Mutations in a minibinder against an Escherichia fimbrial chaperone

Target, a fimbrial chaperone from Escherichia: MSCRLQFRTRIKLFYRPAGLKGDIKSSPGELRFTRNGKQIKIDNPTVFNITFSDVFINGHEIEKSGMVPAKGSLNINLPAGVNSASQIKYNTINDFGSSGEYLTREIN

Starting binder: EPTYIFNPPGDGPEAAAEVDVDYDLSDPTRVSVRFVRFEQELSPAYRRRVEREGTPFLKREFADMIRRLQ

Modelled complex:
């Protein structure tokens, strides 16, 4: 038997039905942010998953922000020493794996 | 981690899954697909739909890739 090249790879699949209503390009701007003590709750009312690239609160970068599921939410922790959190600045990863433009939203 | 976007006909919320794909560069018909986890909670019926439709899509994508490399 000749040598065979066998591979195993882990991939991410986005299953995105063509009948989905909504605009994927505008979906990052529809995120809503609410402060609950030392956490910020991020609500995604859209039908698309939204993956963060960079996230800043009060000038502090928030690591490991992750993905906000379609029609779901994500909680992130405020860093130690951050006691003012009125705005969040962020961008998201597009379908090509590149970071989009920065957006700023109020934290309510 | 490589990302694949599948746009089947129909309606439903976007789903994201981590998937293991085993393949053999010598044979484009030998592609196996295993869904490892979904990144959100989905009904069992919807998970089955995603797996049923996503499996042949990924098999086709990887078979096409293997043929291009031969």
């Amino acid at each position: 038997m000749s040598c065979r090249l066998q591979f195993r790879t882990r991939i991410k699949l986005f299953y995105r039905p063509a009948g989905l209503k909504g605009d994927i390009k505008s979906s990052p701007g529809e995120l809503r942010f609410t402060r609950n003590g030392k956490q910020i709750k991020i609500d995604n009312p859209t039908v698309f998953n939204i993956t963060f690239s960079d996230v800043f609160i009060n000038g502090h970068e928030i690591e490991k922000s992750g993905m906000v599921p379609a029609k779901g939410s994500l909680n992130i922790n405020l860093p130690a020493g951050v006691n003012s959190a009125s705005q969040i600045k962020y961008n998201t990863i597009n379908d090509f794996g590149s970071s989009g433009e920065y957006l700023t939203r109020e934290i309510n | 981690e490589p990302t694949y976007i599948f746009n089947p006909p129909g309606d439903g919320p976007e789903a994201a899954a981590e998937v293991d794909v085993d393949y053999d560069l010598s044979d484009p018909t030998r592609v196996s697909v295993r869904f490892v986890r979904f990144e959100q909670e989905l009904s069992p019926a919807y998970r089955r739909r995603v797996e049923r439709e996503g499996t042949p899509f990924l098999k086709r994508e990887f078979a096409d890739m293997i043929r291009r490399l031969q």

All structures and mutation effects were inferred by computation, not measured.

With p.Asn7His+p.Val19Ala, predicted affinity held roughly steady. Binder loop residue 7 traded a hydrogen bond to the backbone of target Arg16 for packing against that residue. In the binder's second strand, Ala19 kept valine's backbone bonding and packing with target Ile11.

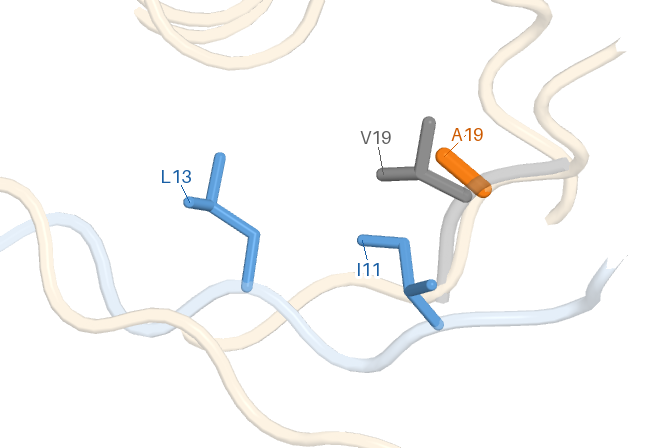
Binder p.Val19Ala near target Ile11 and Leu13, with the old side chain gray, the new one orange and target residues blue. In every panel, a dashed line is a polar contact in that particular model; the text counts only contacts that most of the models share.

In terms of predicted binding, p.Ile5Val+p.Arg30Tyr was neither a gain nor a loss. The shortened first-strand residue 5 still lay against target Phe14 but exchanged Asp95 for Arg16. Replacing the binder's loop Arg30 removed a positive charge near target Arg4, without evident benefit.

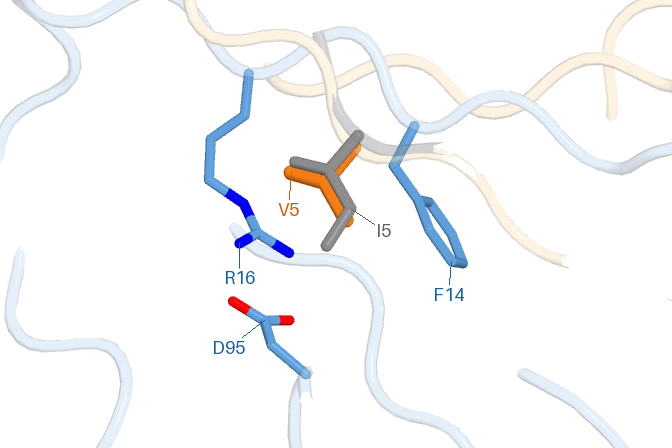
Binder p.Ile5Val with target Phe14, Arg16 and Asp95.

Against the target, p.Glu18Lys+p.Phe57Tyr made for an essentially unchanged binder in the prediction. Second-strand residue 18 shifted from target Arg10 to Lys12, which lost its salt bridge to binder Glu39. In the binder's helix, Tyr57 rested on target Leu13 as phenylalanine had.

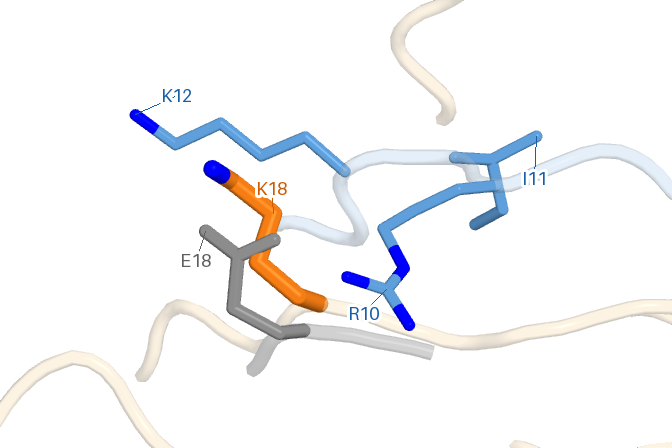
Binder p.Glu18Lys with target Arg10, Ile11 and Lys12.

The mutant p.Tyr4Gln+p.Gly54Val merited a look because it left modelled binding about level. First-strand residue 4 moved its packing from target Ile11 to Leu13 but kept its backbone bonds to Lys12 and Phe14, suggesting that strand pairing did not need the ring. Binder helix residue Val54 added contact with target Leu13 and Tyr15.

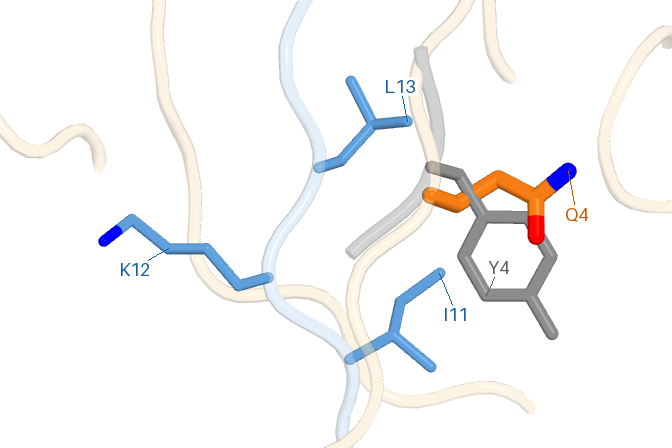
Binder p.Tyr4Gln with target Ile11, Lys12 and Leu13.

When the binder carried p.Pro2Phe, its expected affinity stayed much the same. This N-terminal loop position gave up packing on target Ile11 while retaining its backbone bond to Lys12, so the proline contact appeared dispensable.

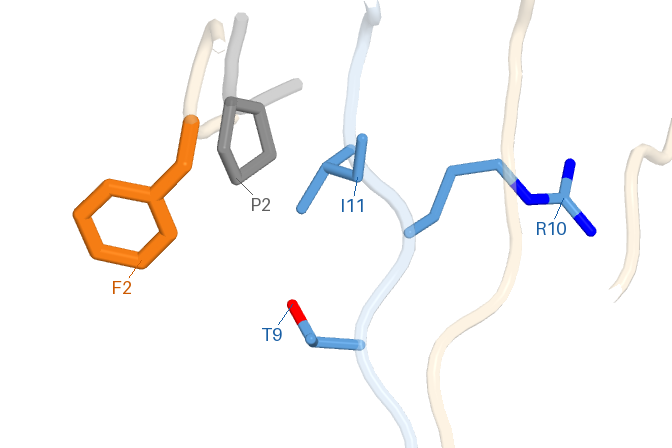
Binder p.Pro2Phe with target Thr9, Arg10 and Ile11.

For computed binding, p.Pro2Gln+p.Glu53Ala was on a par with the baseline. Binder Gln2 likewise kept only the backbone bond to target Lys12. In the helix, Ala53 lost glutamate's hydrogen bond to target Tyr15 and scarcely reached the ring, at no apparent cost.

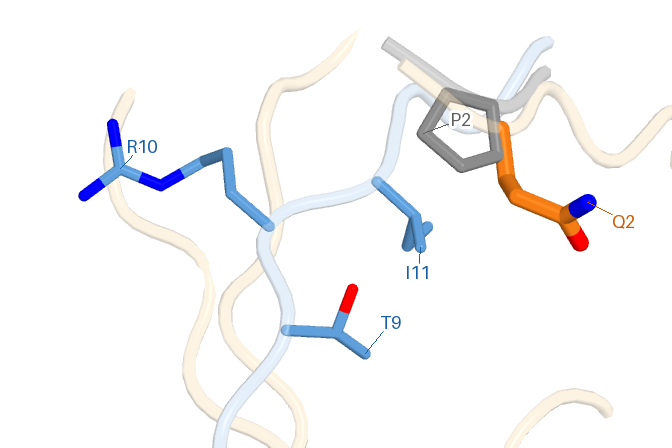
Binder p.Pro2Gln with target Thr9, Arg10 and Ile11.

The pair p.Glu1Leu+p.Phe35His yielded a binder predicted to be about as strong. The binder's terminal Leu1 stayed against target Arg10 and Lys12 but left Ile11. Third-strand His35 lacked phenylalanine's contact with target Leu13, perhaps tolerable because the binder's helix also covered that leucine.

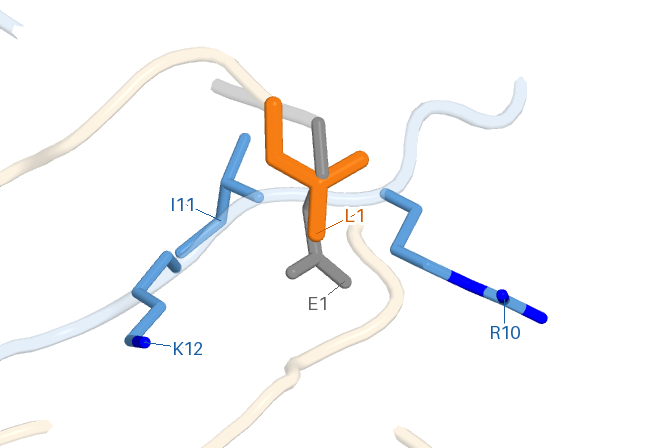
Binder p.Glu1Leu with target Arg10, Ile11 and Lys12.

The mutant p.Asp11Glu+p.Asp24Gln was of interest because it hardly moved predicted binding. Both mutations lay in binder loops. The longer Glu11 settled against target Gly19, while neutral Gln24 exchanged a salt bridge with target Arg4 for contact with Gln6.

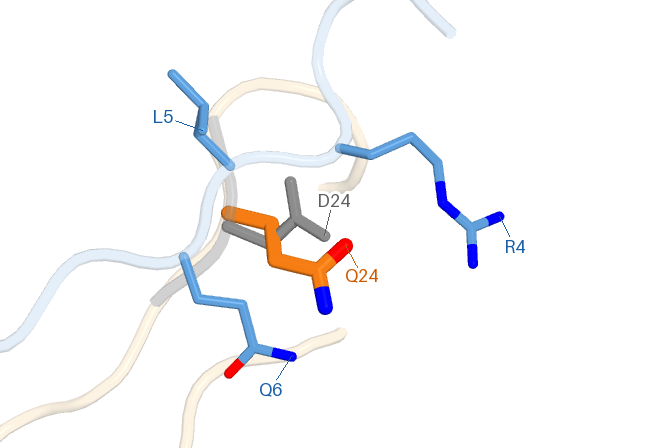
Binder p.Asp24Gln with target Arg4, Leu5 and Gln6.

With p.Val19Ala alone, modelled affinity again held steady. Alanine preserved the backbone bonding and packing with target Ile11, and binder Phe62 now reached that residue too, possibly compensating for the smaller side chain.

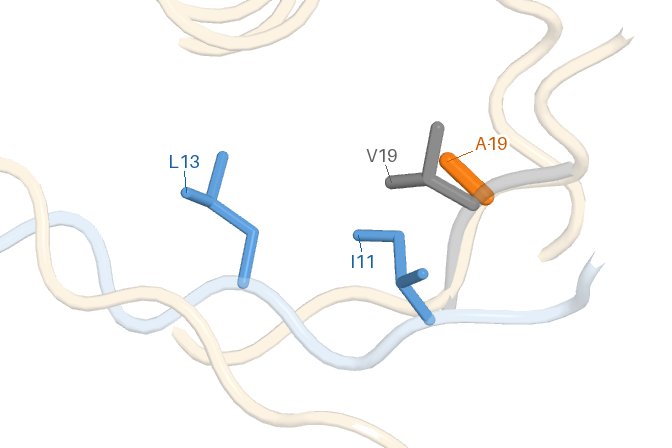
Binder p.Val19Ala with target Ile11 and Leu13.

In terms of predicted binding, p.Tyr4Glu+p.Glu14Asp was a large improvement, and it became the baseline. Binder Glu4 retained tyrosine's packing on target Ile11 and backbone bonds to Lys12 and Phe14. In the loop before the second strand, Asp14 kept the salt bridge to target Arg16, lost contact with Phe14 and Val47, and touched Leu20. It also hydrogen-bonded more extensively with target Asn49, through both backbone and side chain. The shorter acid plausibly fitted this polar site better, although neither mutation was tested alone.

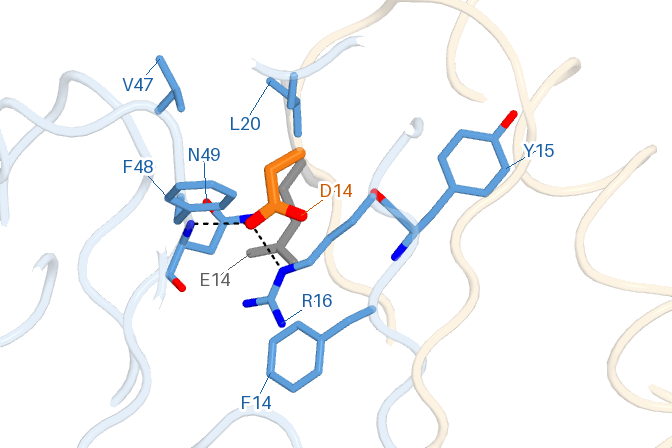
Binder p.Glu14Asp with target Phe14, Tyr15, Arg16, Leu20, Val47, Phe48 and Asn49.

Against the target, p.Pro8Ala+p.Ser26Asp made for a worse binder by prediction and was not kept. Binder loop residue 8 lost its packing on target Pro17, despite gaining a backbone bond to Arg16, and binder Asp14 lost a hydrogen bond to target Asn49. Asp26, in another binder loop, made no lasting contact. Proline's rigidity may have organized the region, but the mutations were not separated.

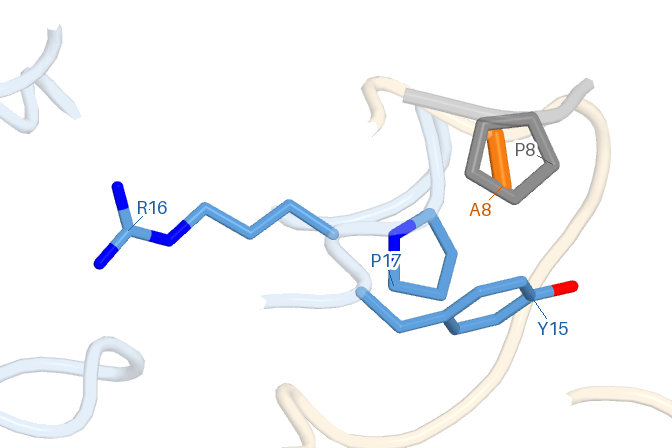
Binder p.Pro8Ala with target Tyr15, Arg16 and Pro17.

The mutant p.Asp24Leu+p.Glu39Gln deserved attention because it severely impaired predicted binding, and it was discarded. In the baseline's loops, Asp24 had only grazed target Arg4 and Leu5, and Glu39 had lain against target Lys12 and Met67. The mutant could not be placed reliably, so contacts offered no explanation. Removing both acids may have weakened attraction to this basic surface, though Gln24 had been tolerated earlier.

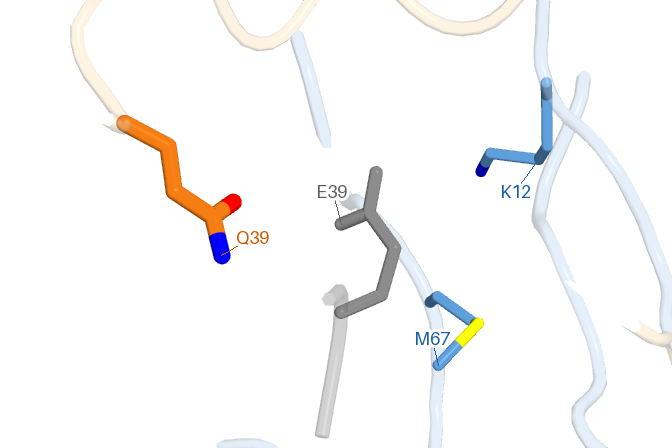
Binder p.Glu39Gln, with the mutant laid onto the earlier design's pose, beside target Lys12 and Met67.

When the binder carried p.Thr3Ile+p.Asp14Lys, its expected affinity fell sharply, and the baseline was retained. First-strand Ile3 stayed on target Phe14 but left Gly97. Binder Lys14 still touched target Arg16 but lost the salt bridge, the Asn49 hydrogen bonds and the packing on Leu20 and Phe48. Charge reversal beside an arginine was the likelier cause, although it was not isolated.

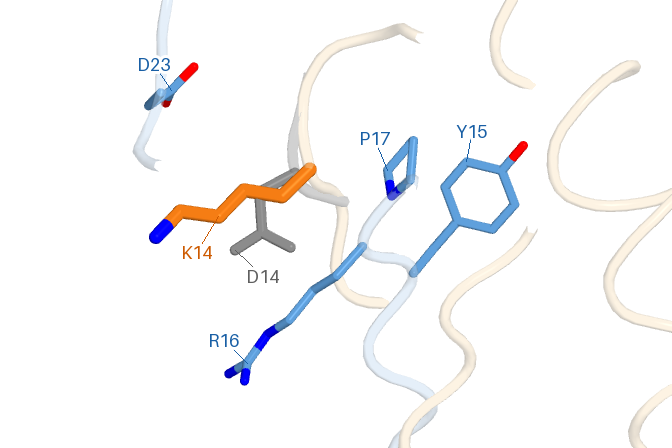
Binder p.Asp14Lys, with the old binder laid onto the new pose, beside target Tyr15, Arg16, Pro17 and Asp23.

For modelled binding, p.Val19Ala on this baseline was neither a gain nor a loss. Binder Val19 had already ceased packing on target Ile11, and alanine preserved the remaining backbone bonding.

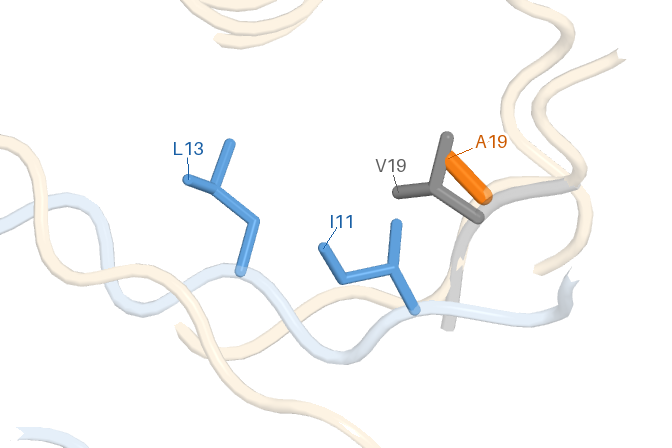
Binder p.Val19Ala with target Ile11 and Leu13.

The pair p.Thr3Met+p.Glu4Phe gave a binder of similar predicted strength. Binder Met3 kept target Phe14 and reached Ile93 instead of Gly97, while Phe4 reproduced glutamate's contacts. Tolerance of a ring here suggested that Asp14 mattered more than Glu4 in the earlier gain.

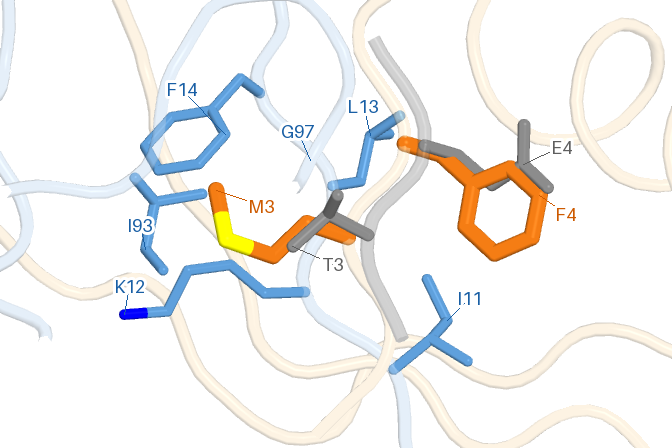
Binder p.Thr3Met+p.Glu4Phe with target Ile11, Lys12, Leu13, Phe14, Ile93 and Gly97.

The mutant p.Asn7His merited a look because it improved predicted binding, and it became the baseline. Binder residue 7 exchanged its hydrogen bond to the backbone of target Arg16 for one to Asp95, an acid well suited to accept from imidazole. Binder Pro8 also gained contact with target Arg16. In the first mutant, His7 had formed no Asp95 bond and brought no gain alongside Ala19, so its benefit probably depended on context.

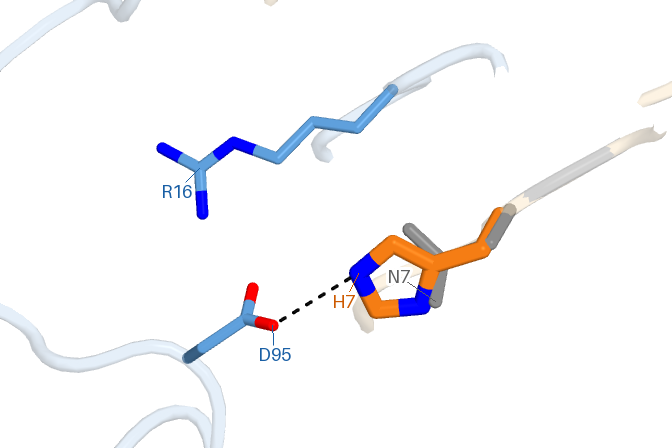
Binder p.Asn7His with target Arg16 and Asp95.

The best design overall, p.Tyr4Glu+p.Asn7His+p.Glu14Asp, had a confidently modelled interface and was predicted to bind far better than the starting binder.

Final binder: EPTEIFHPPGDGPDAAAEVDVDYDLSDPTRVSVRFVRFEQELSPAYRRRVEREGTPFLKREFADMIRRLQ

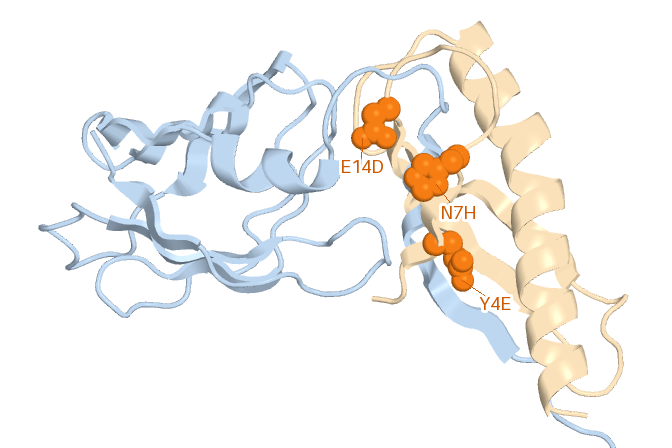
The final complex, with the target pale blue, the binder pale orange and side chains differing from the start as orange spheres.

Overall, the predictions favored a binder whose first and second strands paired with the target backbone along Phe7 to Arg16, with hydrophobic side chains covering target Ile11, Leu13 and Tyr15. Binder positions 2, 4 and 19 bonded through their backbones and accepted varied side chains. The preferred loop residues were a short acid at binder position 14, facing target Arg16 and Asn49, histidine at 7, donating to target Asp95, and probably proline at 8, against target Tyr15 and Pro17. Binder Asp20 and Asp22 formed salt bridges with target Arg10 and Arg8 but were never varied. The changes to avoid, each seen only within a double mutant, were lysine at binder position 14, alanine at 8 with aspartate at 26, and leucine at 24 with glutamine at 39.